Side-chain replacements in a minibinder against a DUF4258 protein

The starting design was a helical minibinder of 77 residues, modelled against a DUF4258 domain-containing protein from an Anaerolineales bacterium. All structures and effects on binding described here came from computational prediction, not from experiment.

Target sequence: MTKINFELIREKVREGDYEISVHATERMRRRGITLDHVENAIISGEIIERDPRARPFPKCIFWGFTVPKGESIHVVCSITPKSKVVTVYFPEEDEWARDRYRAGEL

Starting design: QEEEEELLSITFEGFKRMFASSIAELELTPEEAEELAENFWKRFRKLSSAEERKEFVRSHVRQLRRLAELRRRRRRQ

Modelled complex:
Amino acid sequence: MTKINFELIREKVREGDYEISVHATERMRRRGITLDHVENAIISGEIIERDPRARPFPKCIFWGFTVPKGESIHVVCSITPKSKVVTVYFPEEDEWARDRYRAGEL
Amino acid sequence: QEEEEELLSITFEGFKRMFASSIAELELTPEEAEELAENFWKRFRKLSSAEERKEFVRSHVRQLRRLAELRRRRRRQ
Repeated sequence: MTKINFELIREKVREGDYEISVHATERMRRRGITLDHVENAIISGEIIERDPRARPFPKCIFWGFTVPKGESIHVVCSITPKSKVVTVYFPEEDEWARDRYRAGEL
Repeated sequence: QEEEEELLSITFEGFKRMFASSIAELELTPEEAEELAENFWKRFRKLSSAEERKEFVRSHVRQLRRLAELRRRRRRQ
């Protein structure tokens, strides 16, 4: 089985060809995460976790940081049937070695 | 070994120099650039191993460069 290329999500986001789940939208509102924060993390950030076997769809986590505050954020995306932001969150600040992994519950 | 010891004992001013060119590409105000560096430093100084500190610098410099490229592309459009 060929590997899923999660990097393609970045191009879909650059093109505006993606969705944001209702769950992610509510988390963004509740936590003050902007669309710019999310898009920058996907386009300019790093993929820190890949789960090509995830159900219902393969997914990955992008890590980025906000500017100028420098706050780490995690953006969970699925790639099929369409690129989609599944959820977003701020990991815990005192766990930098774990900023690039889930800190607390997703 | 000597590089590892320097990284474990680095000062905030030395830390800022590691990011100076990458941050400059973002065209932030002096206050914004200082804020970004301070917030990176707060997390960096908690890392107890040289390997973690090296990876912190590599990942953040890489993302800063990519963000600067993204902003340049948007200006051309």

The binder met the target mainly through its third and fourth helices. From the third, L36 and N39 lay along the target loop containing P68 and K69, while F40 and R43 reached target G70. From the fourth, F56, S59, H60, Q63 and L64 covered an aromatic patch formed by target W63, F65 and W96, and R66, L67 and L70 faced the end of a target helix carrying N40, I43 and S44. Each trial was compared with the best design up to that point, called the working design.

Trial 1 combined L36S and R43W, and predicted binding was greatly reduced. Binder L36 had rested against target P68 and shared a backbone hydrogen bond with it, and binder R43 had bonded to the backbone of target G70. The variant had no reliable docked position. Lost nonpolar surface or a bulky ring in place of a flexible hydrogen bond donor could each have been responsible.

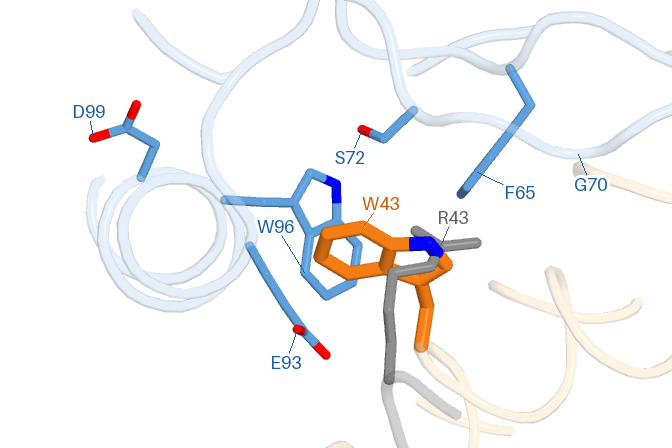
Binder R43W is shown with the old side chain in gray, the new one in orange and target residues, including G70, S72 and E93, in blue. Throughout, dashed lines are the polar contacts of just the one model drawn; the text follows the consensus of the predictions, so the two can differ.

Trial 2 made the single replacement L36M, and predicted affinity was higher. Leucine had touched target P68, whereas methionine spread across target F65, V67, P68 and G70, although the backbone hydrogen bond was gone. A longer, unbranched nonpolar chain probably followed the contour of this loop more closely. The variant became the working design.

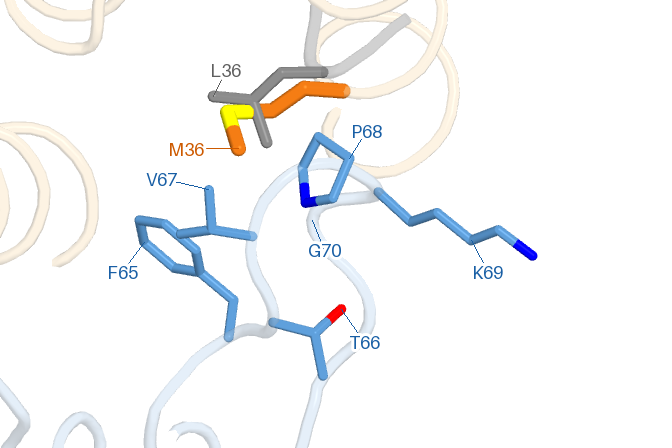
Binder L36M is shown beside the target stretch from F65 to G70.

In trial 3, L28M with N39D made the binder much less likely to bind, by the model. Methionine kept the contact of binder L28 with target P68. Aspartate, however, lost the hydrogen bond from binder N39 to the backbone of target K69 and lay against target G70 and E71. Trading an amide donor for a negative charge beside a glutamate was a plausible cause, though the replacements were not separated.

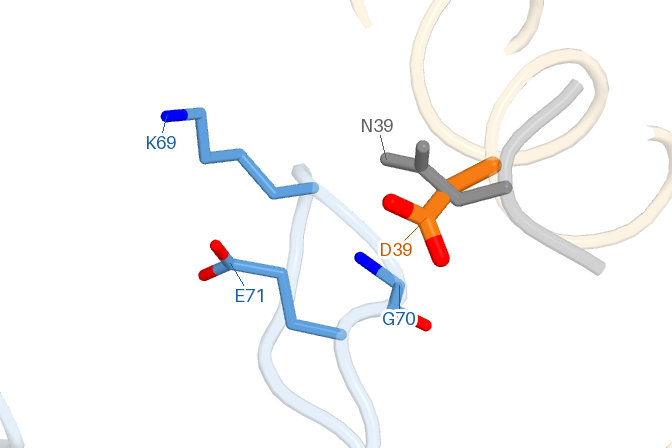
Binder N39D is shown with target K69, G70 and E71.

Trial 4 introduced F40L, which sharply lowered predicted affinity. The binder's phenylalanine had lain against target F65 and G70. Leucine reached only F65, and binder M36 lost its own contact with that ring. Nonpolar character alone seemed insufficient here, perhaps because a broad, flat ring was needed to fill the space.

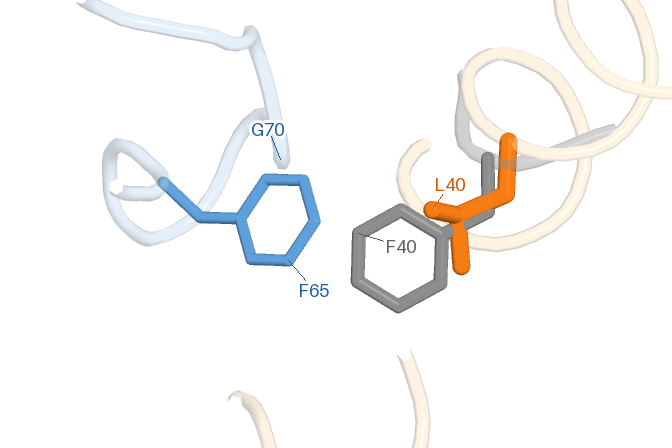
Binder F40L is shown with target F65 and G70.

With L67V in trial 5, predicted binding was essentially unchanged. Binder L67 had contacted target N40, S44 and F65, while the shorter valine only grazed target S44 and V67. Binder R43 also moved from target G70 toward P91 and E93. Either the leucine contacts contributed little or the rearrangement made up for them. The working design was kept.

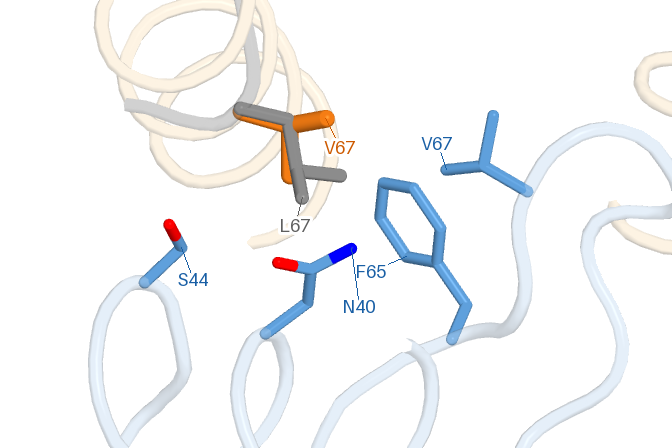
Binder L67V is shown among target N40, S44, F65 and V67.

Trial 6 tested F40S, and predicted binding was strongly reduced. Serine gave up the contacts with target F65 and G70 and only brushed target W63. The whole binder shifted, pulling its M36 away from target V67 and P68 and breaking the bond between its N39 and target K69. As with leucine, the result suggested that the ring helped seat the third helix.

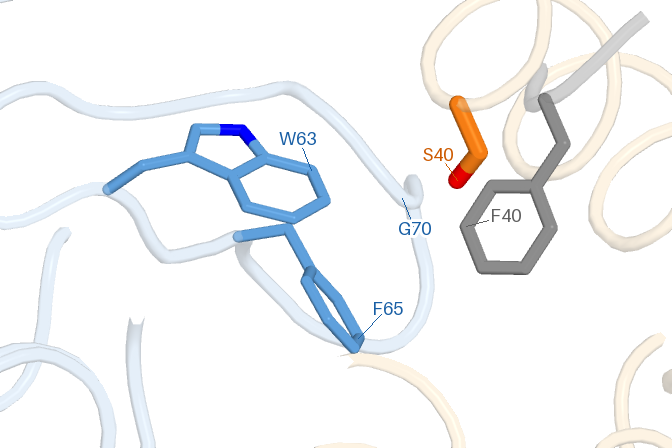
Binder F40S is shown with target W63, F65 and G70.

Trial 7 paired L28K with L64W, and predicted affinity was far lower. Lysine left target P68, where binder L28 had rested, and made only glancing contact with target V67. Tryptophan still touched target F65, as binder L64 had, but binder M36 lost both F65 and V67. Crowding by the large ring or the loss of a nonpolar contact at the loop might have explained the drop.

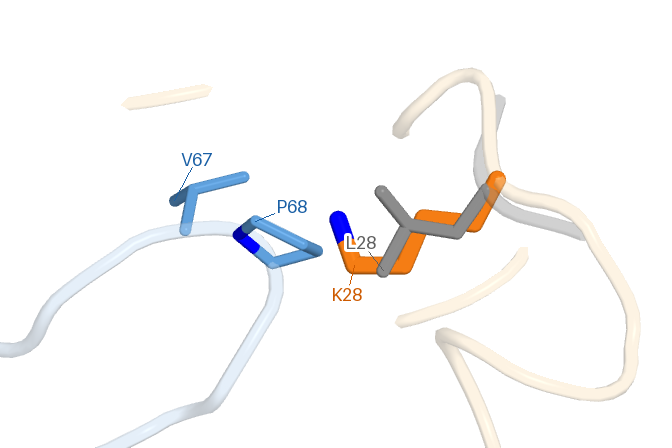
Binder L28K is shown near target V67 and P68.

In trial 8, Q63V and L67N together improved predicted binding. Binder Q63 had lain along target S44, G45, G64 and F65, with a hydrogen bond to the F65 backbone. Valine gave up that bond and settled against target G45, E46, W63 and F65. At binder position 67, asparagine exchanged target N40, S44 and F65 for V67. A compact nonpolar group may have suited the aromatic patch, and an amide its more exposed edge, but neither replacement could be credited alone. Both joined M36 in the working design.

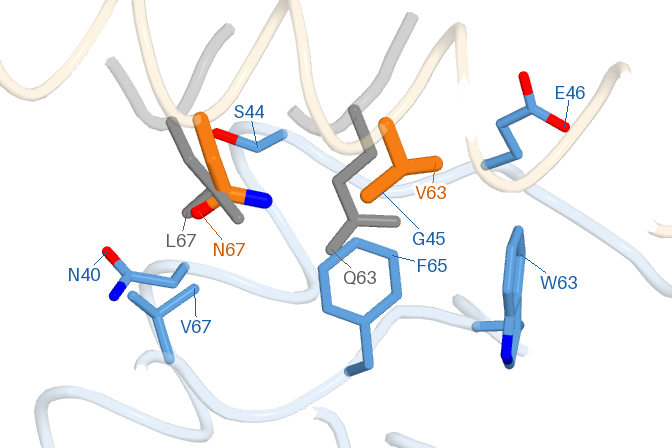
Binder Q63V and L67N are shown with target S44, G45, E46, W63, F65 and V67.

Trial 9 made the replacement W41R, and predicted binding was reduced. Neither side chain had a lasting contact with the target, so direct interactions did not explain the result. Binder M36 did lose target F65, and binder R43 lost its packing against target P91. The tryptophan may have supported the binder's own fold and thereby positioned the third helix.

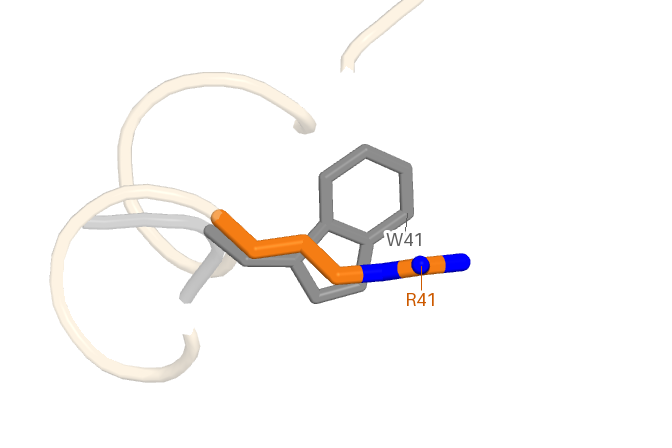
Binder W41R is shown, with no target residue near enough to be drawn.

Trial 10 combined A50P and L64V, leaving predicted affinity about the same. Binder position 50 stayed clear of the target, and its place at the start of the fourth helix was one where proline is often tolerated. Valine at binder position 64 preserved the contact with target F65, so a smaller nonpolar group appeared adequate. Neither replacement was retained.

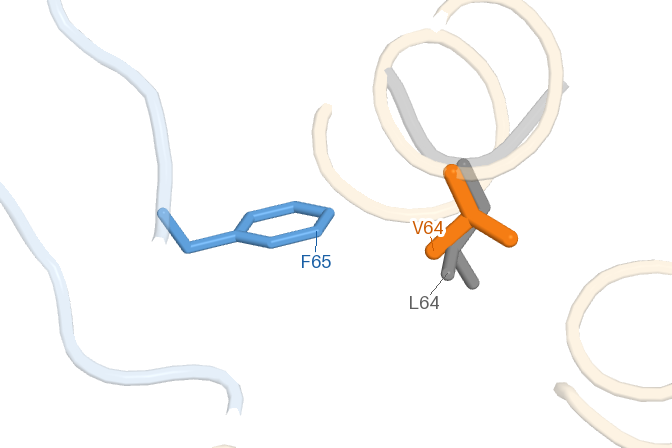
Binder L64V is shown against target F65.

After R66N in trial 11, the binder was about as likely to bind, by the model. Arginine had hydrogen bonded to the backbone of target S44 and G45, but it also sat near the positive charge of target R10. Asparagine kept the S44 bond and lost both the G45 bond and the repulsion. These effects may have cancelled, and R66 stayed.

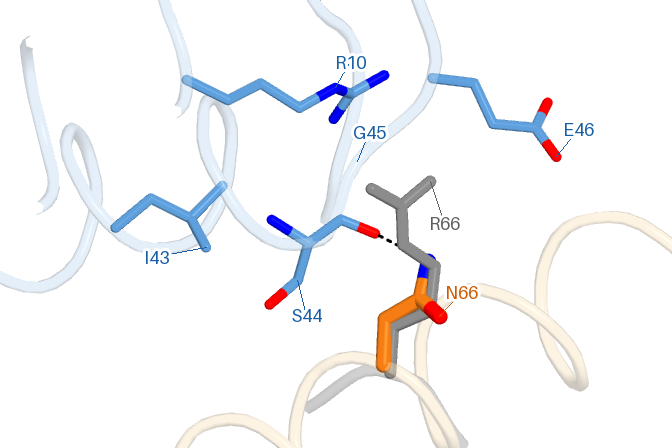
Binder R66N is shown with target R10, S44 and G45.

Trial 12 introduced K46L and S49D, with little change in predicted binding. Leucine lay against target E93 just as binder K46 had, suggesting that the lysine's charge added little. Binder S49 had only skimmed target Y101, and aspartate made no persistent contact. The pair was not carried forward.

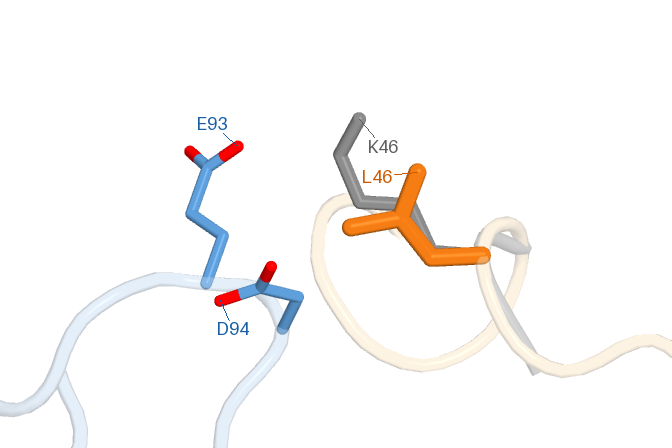
Binder K46L is shown with target E93 and D94.

In trial 13, E32D left predicted affinity nearly unchanged. Both acidic side chains touched target P68, so shortening this binder residue preserved its charge and its contact. The working design kept glutamate.

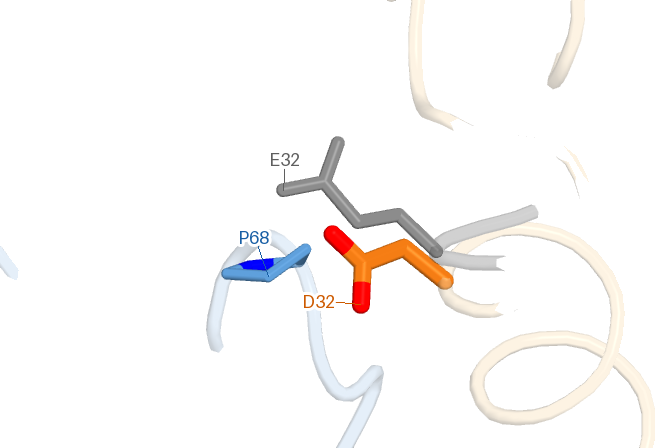
Binder E32D is shown beside target P68.

Trial 14 tested N39W, and the binder became far less likely to bind, by the model. Asparagine had hydrogen bonded to the backbone of target K69, whereas the tryptophan variant could not be placed with confidence. Together with the earlier variant containing aspartate, this suggested that the position called for a small, neutral hydrogen bond donor.

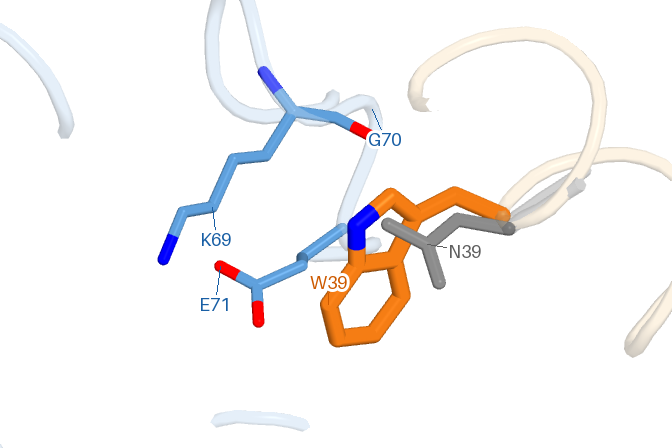
Binder N39W is shown with target K69, G70 and E71, with the variant overlaid on the earlier design's pose.

Trial 15 paired E35Y with L70Y, and predicted binding was much as before. Tyrosine at binder position 35 kept the contact with target K69. At binder position 70, it kept target I43 and also reached N40. Both sites evidently had room for a ring, but the extra surface brought no predicted advantage, and the replacements were set aside.

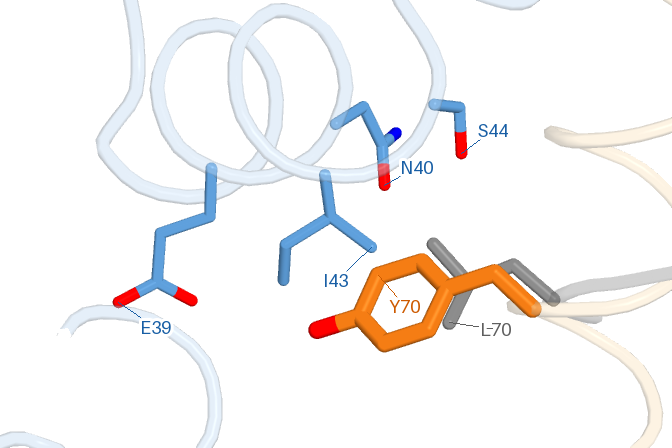
Binder L70Y is shown with target E39, N40, I43 and S44.

With M36S in trial 16, predicted affinity fell steeply. Methionine had covered target F65 and the stretch from V67 to G70, while serine offered just a hydrogen bond to the P68 backbone. That bond apparently could not replace the nonpolar packing. The result agreed with the advantage of methionine over leucine, and suggested that serine here could have accounted for much of the loss in trial 1.

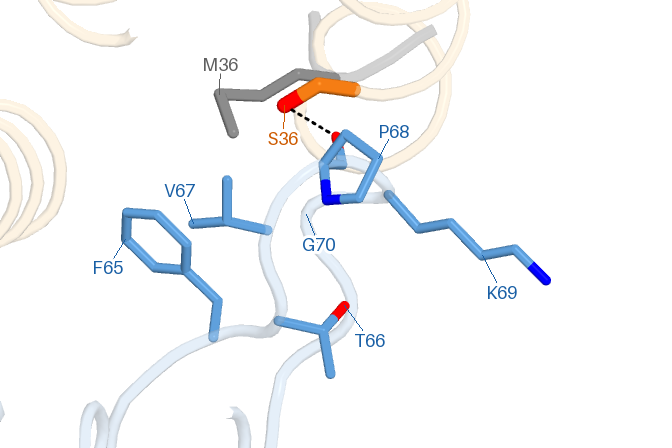
Binder M36S is shown beside the target stretch from F65 to G70.

Trial 17 combined H60M and R71L, and predicted affinity was lower. Binder H60 had nestled among target W63, F65 and W96, but methionine only grazed W63 and F65. Leucine lost the faint contact of binder R71 with target V67. Removing a flat ring from the aromatic patch seemed the likelier cause, although it was not tested alone.

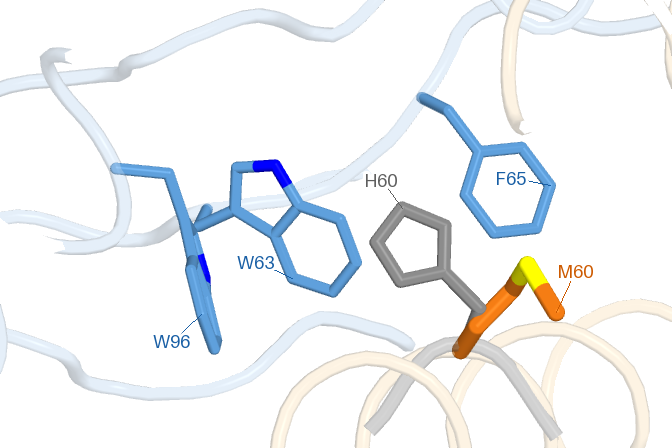
Binder H60M is shown among target W63, F65 and W96.

Trial 18 introduced L28F and F40K, and predicted binding was severely reduced. Binder L28 had touched target P68, and binder F40 had covered target F65 and G70, but the variant yielded no dependable arrangement. A charged chain in place of the ring would probably be costly, in keeping with the other replacements of F40. The contribution of L28F remained unknown.

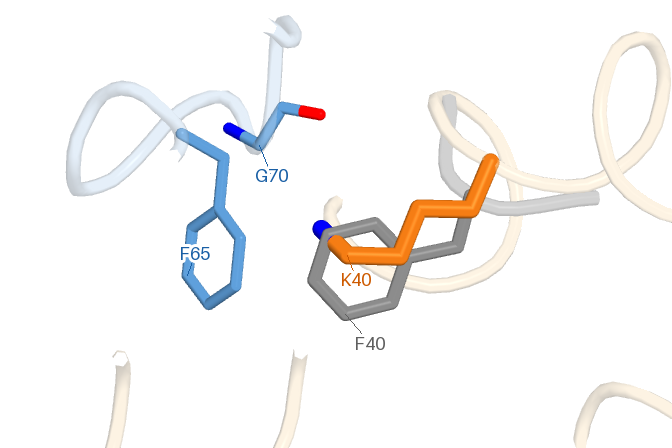
Binder F40K is shown with target F65 and G70, with the variant overlaid on the earlier design's pose.

The best design overall was the one from trial 8, carrying L36M, Q63V and L67N. Its predicted binding was improved over the start, and its interface was modelled with confidence.

Final design: QEEEEELLSITFEGFKRMFASSIAELELTPEEAEEMAENFWKRFRKLSSAEERKEFVRSHVRVLRRNAELRRRRRRQ

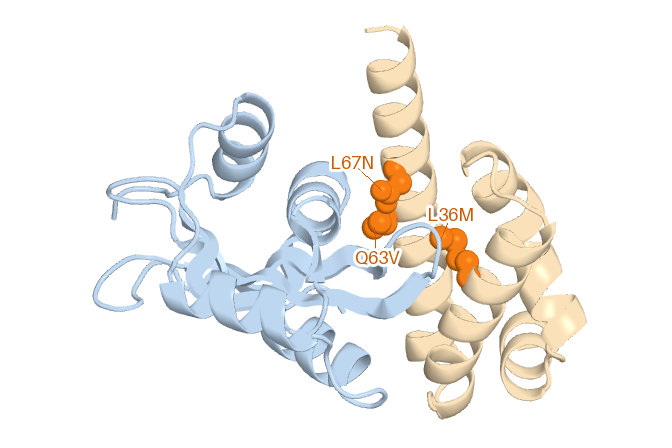
The whole final complex is shown with the target in pale blue, the binder in pale orange and the side chains that differ from the start as orange spheres.

For this target, the predictions favored close packing around F65 and its neighboring loop, together with a hydrogen bond to the loop's backbone. The clearest preferences lay on the binder's third helix: a long, flexible nonpolar chain at position 36, a small neutral amide at 39 and a phenylalanine ring at 40. On the fourth helix, valine at 63 and asparagine at 67 were favored as a pair, and a small or medium nonpolar residue served at 64. Evidence for keeping binder H60 against the aromatic patch, L28 against target P68 and R43 as a hydrogen bond donor was weaker, because each was replaced only alongside another residue.

Binder positions 32, 35, 46, 49, 50, 66 and 70 accepted the replacements tried without predicted gain. The predictions argued against serine at 36, a bulky ring or possibly an acid at 39, and smaller or charged side chains at 40. They also favored keeping binder W41, even though it made no steady contact with the target.